# Fitting a nanobody to photoactive yellow protein

A phenylalanine beside a proline, on a loop that follows the first helices of photoactive yellow protein, is the landmark of the site studied here. The binder is a 125-residue nanobody that approaches it with its CDR2 and CDR3 loops. However plausible they look, all structures and binding effects here are computed, not measured.

Target: MNDQQPTAEALESITRMNEQQLDSLPFGAIRLDANGTILSYNHAESQLTGRDPKSVIGKNFFTDVAPCTNVQGFAGRFREGMARKQLHAIFPYRFDFKMAPRDVSVTLFYSQQTDSAWVFVREEKR

Starting binder: QVQLVESGGGSVQAGGSLRLSCAASGKTSSIQVVGWFRQAPGKEREGVAALYIDIEYTYYADSVKGRFTVSLDNAKNTVYLQMNSLKPEDTALYYCAAIRRLIREPLDPSLYDYWGQGTQVTVSA

Numbering runs sequentially along each chain, following no antibody scheme. Each step makes swaps in the running best, initially the starting binder.

## Step 1

The binder's CDR2 changes tyrosine 52 to aspartate and tyrosine 57 to leucine. Both rings rest on target Pro26, and Tyr57 also meets target Phe27 and Arg122. Would these swaps likely compromise the binder's hold?

Result: Yes, predicted binding is far worse. No reliable pose emerges, perhaps because this patch needs broad aromatic cover.

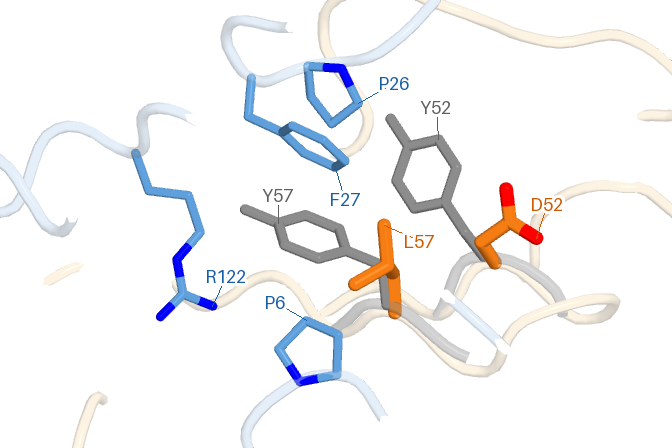
Tyrosine 52 to aspartate and tyrosine 57 to leucine overlaid on the earlier pose, with old side chains gray, new ones orange, and target Pro6, Pro26, Phe27 and Arg122 blue. Here and below, any dashes link polar atoms that lie close in one sampled model; the text follows the consensus of the predictions, so the two can differ.

## Step 2

CDR3 changes leucine 102 to methionine and proline 106 to phenylalanine. The leucine lies against target Met17, Gln21 and Ser24, while the proline grazes target Pro26. Claim: this variant is predicted to outbind the running best. Agree or disagree?

Result: Disagree; it is predicted to bind far worse and cannot be placed with confidence. Flexible methionine may fit poorly, or phenylalanine may crowd the loop.

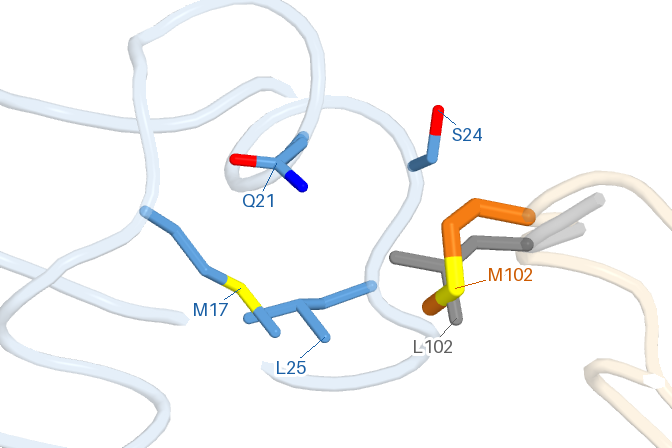
Leucine 102 to methionine overlaid on the earlier pose, near target Met17, Gln21 and Ser24.

## Step 3

The swaps are tyrosine 52 to tryptophan, against target Pro26, and arginine 104 to histidine. This CDR3 arginine touches target Asp23, Ser24 and His43, hydrogen-bonding to the backbones of Asp23 and Ser24. In your opinion, does predicted affinity go up or down?

Result: Far down, with no dependable pose. Histidine probably lacks arginine's reach, though this pair cannot apportion blame.

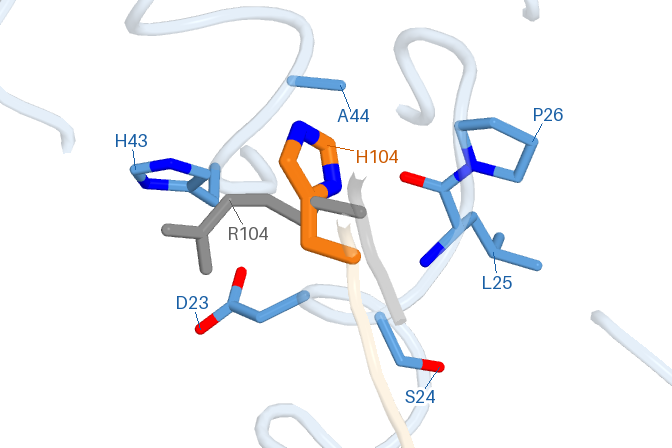
Arginine 104 to histidine, near target Asp23, Ser24 and His43.

## Step 4

The binder changes aspartate 54 to threonine in CDR2 and isoleucine 103 to phenylalanine in CDR3. The aspartate skims target Ser13, and the isoleucine skims target Ser24 and Pro26. Good or bad for predicted binding?

Result: Neither, so the running best stays. Binder Thr54 brushes target Ala10 and Ser13, binder Phe103 makes a backbone hydrogen bond with target Ser24, and binder Glu56 settles against target Thr7. These contacts bring no evident benefit, perhaps because both swapped side chains are peripheral.

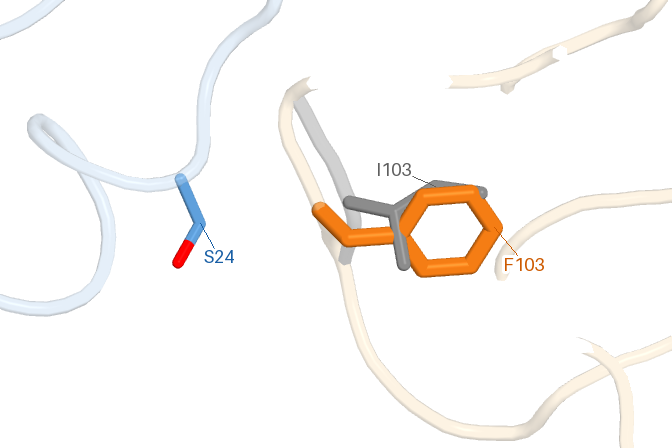
Isoleucine 103 to phenylalanine, beside target Ser24.

## Step 5

The swaps are tyrosine 57 to leucine and isoleucine 103 to alanine. The tyrosine covers target Pro26, Phe27 and Arg122, whereas the isoleucine only brushes target Ser24 and Pro26. Would you label this a predicted gain, loss or neutral?

Result: A large loss, without a trustworthy pose. Leucine is hydrophobic but may be no substitute for a flat ring, and alanine may deprive CDR3 of support.

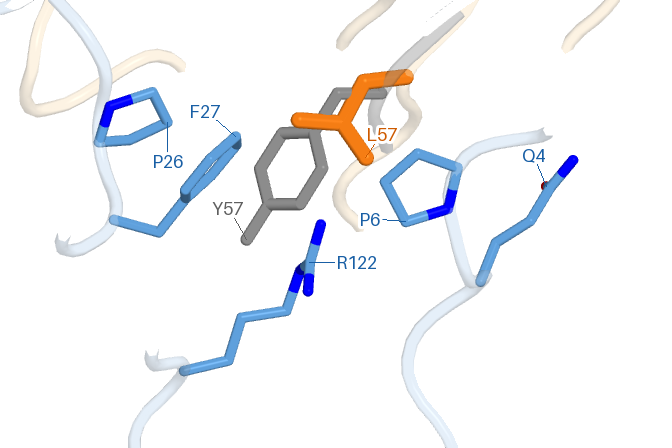
Tyrosine 57 to leucine, near target Pro26, Phe27 and Arg122.

## Step 6

CDR2 changes aspartate 54 to lysine and isoleucine 55 to valine. The aspartate just reaches target Ser13, and the isoleucine leans on target Ile14 and Phe27. Would this likely compromise the hold?

Result: Unlikely; the predicted hold tightens, and this becomes the running best. Valine keeps isoleucine's partners, lysine grazes target Ala10 and Ser13, and binder Glu56 gains packing against target Thr7. The smaller branched side chain may fit more comfortably, but either swap could be responsible.

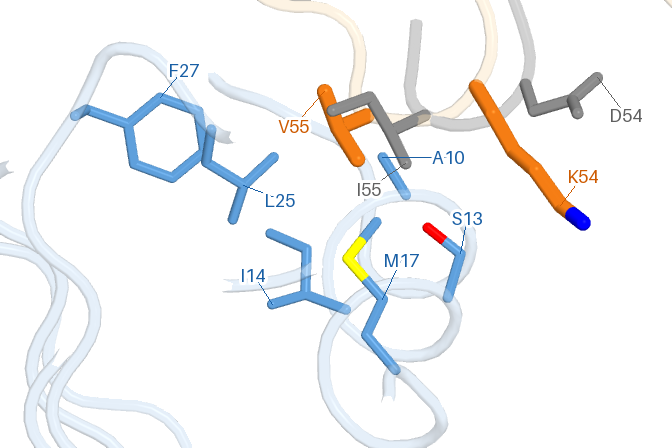
Isoleucine 55 to valine and aspartate 54 to lysine, near target Ala10, Ser13, Ile14 and Phe27.

## Step 7

Take tyrosine 57 to leucine with isoleucine 103 to threonine. The ring sits on target Pro26, Phe27 and Arg122, and the isoleucine lightly touches target Ser24 and Pro26. Claim: modelled binding beats the running best. Agree or disagree?

Result: Disagree; modelled binding is far worse and the pose is uncertain. Losing the ring, as in steps 1 and 5, is the likely common cause.

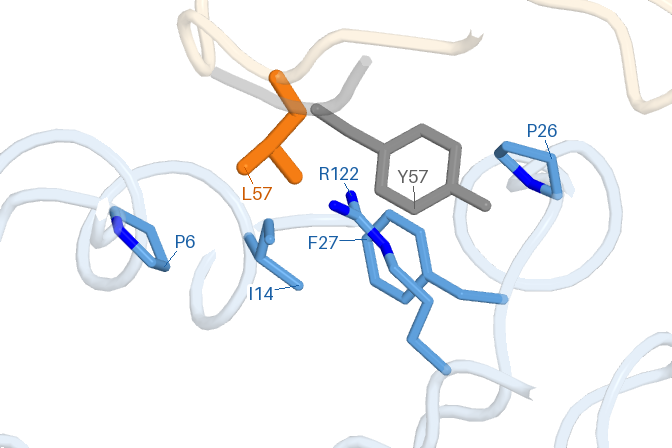
Tyrosine 57 to leucine, near target Ile14, Pro26, Phe27 and Arg122.

## Step 8

The swaps are lysine 54 to serine and leucine 102 to threonine. The lysine skims target Ala10 and Ser13, and the leucine contacts target Met17, Gln21 and Ser24. Do you expect computed affinity to rise or fall?

Result: It falls sharply. Serine keeps lysine's light contacts, but threonine retains only target Ser24. A new contact between binder Lys65 and target Lys125 does not compensate. Threonine is probably too short and polar to pack against target Met17.

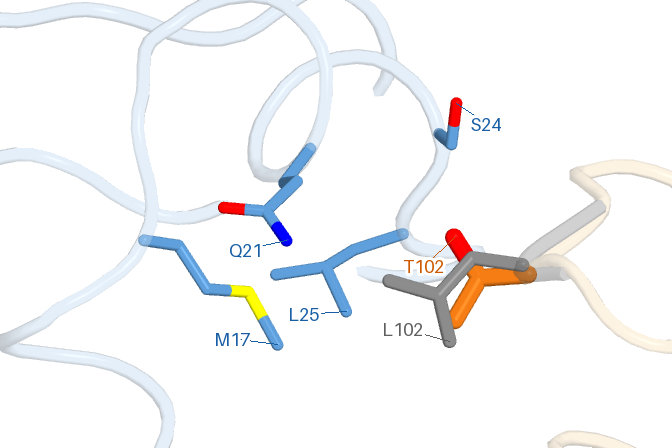
Leucine 102 to threonine, near target Met17, Gln21 and Ser24.

## Step 9

The binder changes tyrosine 57 to arginine and arginine 104 to proline. The tyrosine meets target Pro26, Phe27 and Arg122. The original arginine hydrogen-bonds to the backbone of target Asp23 and touches target Ser24 and His43. Good or bad for predicted binding?

Result: Very bad, leaving no credible pose. The new arginine may repel target Arg122, while proline cannot donate hydrogen bonds and may distort CDR3.

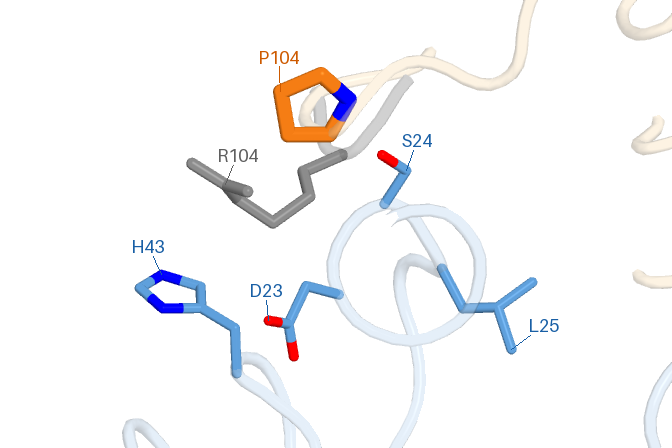
Arginine 104 to proline overlaid on the earlier pose, near target Asp23, Ser24 and His43.

## Step 10

The swaps are tyrosine 52 to tryptophan and proline 106 to glycine. The tyrosine rests on target Pro26, and the binder's proline has no lasting target contact. Is the predicted effect a gain, a loss or neutral?

Result: A gain, and both swaps enter the running best. Tryptophan still rests on target Pro26, and glycine makes no steady contact. A broader ring may cover Pro26 better, or glycine may relax CDR3. Tryptophan's acceptance here also points to histidine as the problem in step 3.

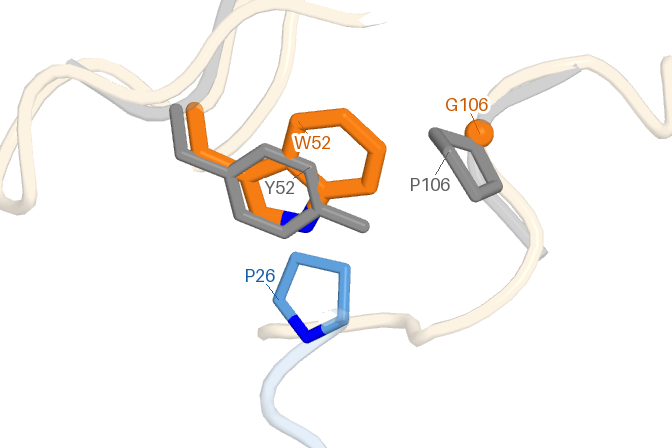
Tyrosine 52 to tryptophan and proline 106 to glycine, with target Pro26.

## Step 11

Take tyrosine 57 to methionine with arginine 104 to leucine. The tyrosine covers target Pro26, Phe27 and Arg122. The arginine now lies along target Asp23, Ser24, Leu25 and His43, hydrogen-bonding to all but Leu25. Would this likely compromise the hold?

Result: Yes, the predicted hold weakens greatly, and no convincing pose appears. Hydrophobic bulk alone apparently cannot replace the ring and the polar network together.

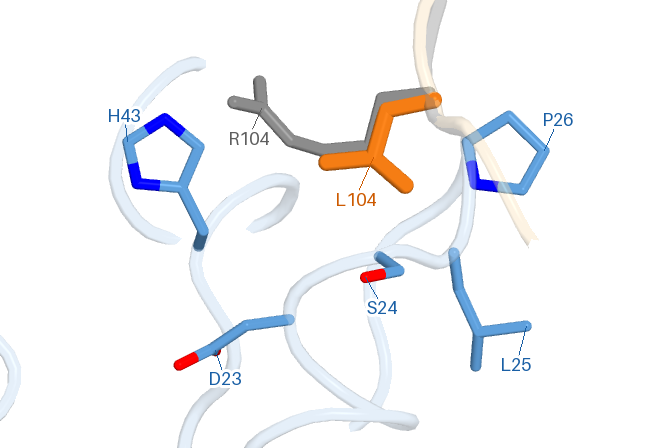
Arginine 104 to leucine overlaid on the earlier pose, near target Asp23, Ser24, Leu25 and His43.

## Step 12

CDR2 reverts tryptophan 52 to tyrosine and valine 55 to isoleucine. The tryptophan contacts target Pro26, and the valine contacts target Ile14 and Phe27. Claim: predicted binding improves on the running best. Agree or disagree?

Result: Disagree; it is predicted to bind worse. The partners are unchanged, so contacts do not explain it. At least one of binder Trp52 and Val55 appears to help.

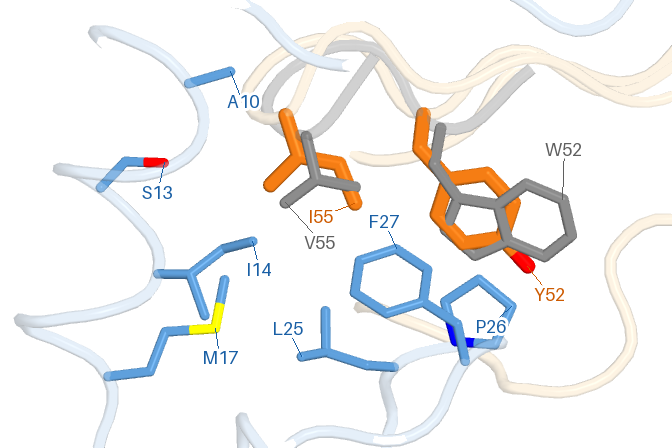
Valine 55 to isoleucine and tryptophan 52 to tyrosine, near target Ile14, Pro26 and Phe27.

## Step 13

The swaps are tyrosine 57 to valine and leucine 102 to isoleucine. The tyrosine spans target Pro26, Phe27 and Arg122, and the leucine now contacts only target Met17. Which way would you say predicted affinity moves?

Result: Steeply down, with the pose unresolved. Both replacements branch close to the backbone, which may keep them from filling the same space.

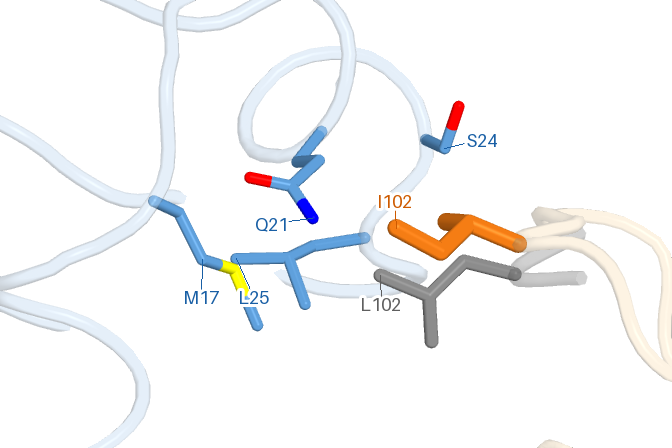
Leucine 102 to isoleucine overlaid on the earlier pose, near target Met17, Gln21 and Ser24.

## Step 14

The binder changes valine 55 to alanine and isoleucine 103 to alanine. The valine nestles against target Ile14 and Phe27, and the isoleucine grazes target Ser24 and Pro26. Good or bad for modelled binding?

Result: Very bad, although both alanines keep the same partners. Contacts alone give no explanation, but lone methyl groups may leave gaps at the interface or within CDR3.

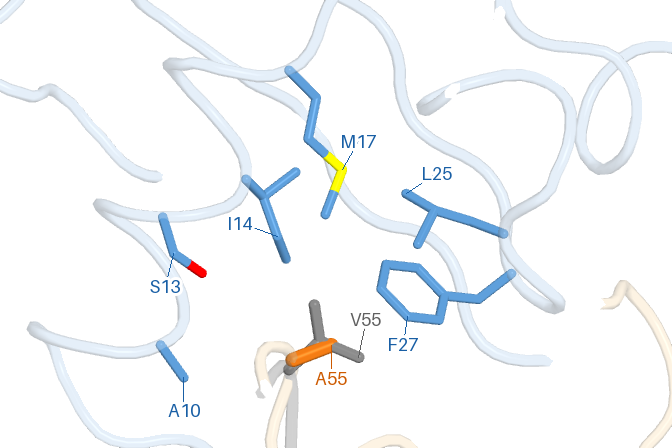
Valine 55 to alanine, near target Ile14, Met17 and Phe27.

## Step 15

Take leucine 51 to isoleucine with leucine 102 to histidine. The first, in CDR2, has no persistent target contact, while the second presses on target Met17. Which label fits predicted binding: gain, loss or neutral?

Result: A large loss, and the binder cannot be reliably placed. A polar ring probably suits the methionine poorly, though the CDR2 swap could contribute indirectly.

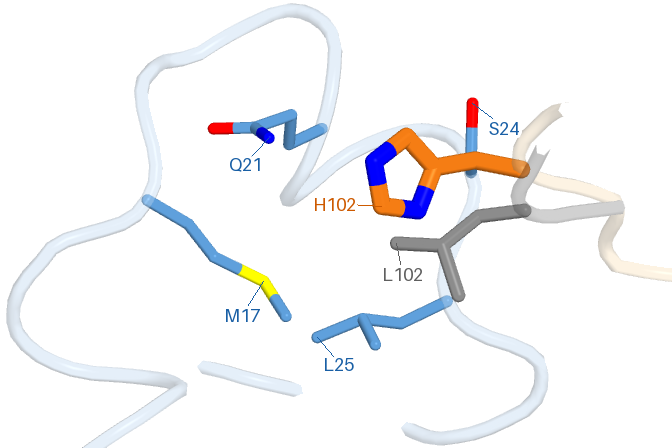
Leucine 102 to histidine overlaid on the earlier pose, near target Met17, Gln21 and Ser24.

## Step 16

The swaps are leucine 51 to isoleucine and arginine 104 to serine. The leucine makes no steady target contact, whereas the arginine hydrogen-bonds with target Asp23, Ser24 and His43 and also touches target Leu25. Would this likely compromise the hold?

Result: Yes, predicted binding is far worse. Isoleucine gains no contact, and serine keeps only the backbone hydrogen bond with target Ser24. That bond seems insufficient without arginine's long side chain, although the swaps are not separated.

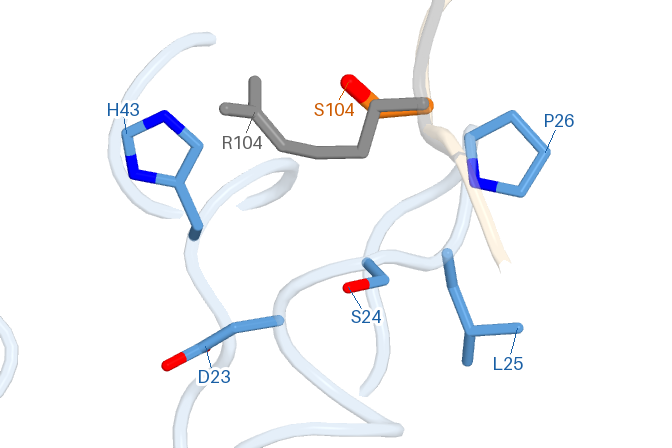
Arginine 104 to serine, near target Asp23, Ser24, Leu25 and His43.

## What the target wants

The best design comes from step 10 and is predicted to bind far better than the start, with a moderately confident interface. It carries tyrosine 52 to tryptophan, aspartate 54 to lysine, isoleucine 55 to valine and proline 106 to glycine.

Final binder: QVQLVESGGGSVQAGGSLRLSCAASGKTSSIQVVGWFRQAPGKEREGVAALWIKVEYTYYADSVKGRFTVSLDNAKNTVYLQMNSLKPEDTALYYCAAIRRLIREGLDPSLYDYWGQGTQVTVSA

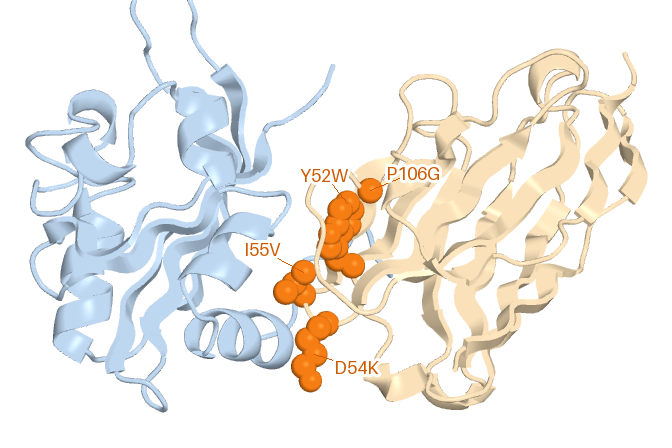
The final complex, with the target pale blue, the binder pale orange and side chains that differ from the start as orange spheres.

Because swaps come in pairs, individual preferences are inferences. In CDR2, the predictions favor aromatic Trp52 and Tyr57 over target Pro26, with the tyrosine extending to target Phe27 and Arg122, and compact Val55 against target Ile14 and Phe27. Binder Glu56 and Thr58 hydrogen-bond to target Thr7 and Asp3 respectively, but remain untested.

In CDR3, they favor Leu102 against target Met17, and long, hydrogen-bonding Arg104 along target Asp23, Ser24, Leu25 and His43. Binder Lys54 and Gly106 accompany the gains without proven credit. The predictions argue against shrinking binder positions 55 and 103 together to alanine, and against replacing binder Tyr57, Leu102 or Arg104, since every variant that does so fares far worse.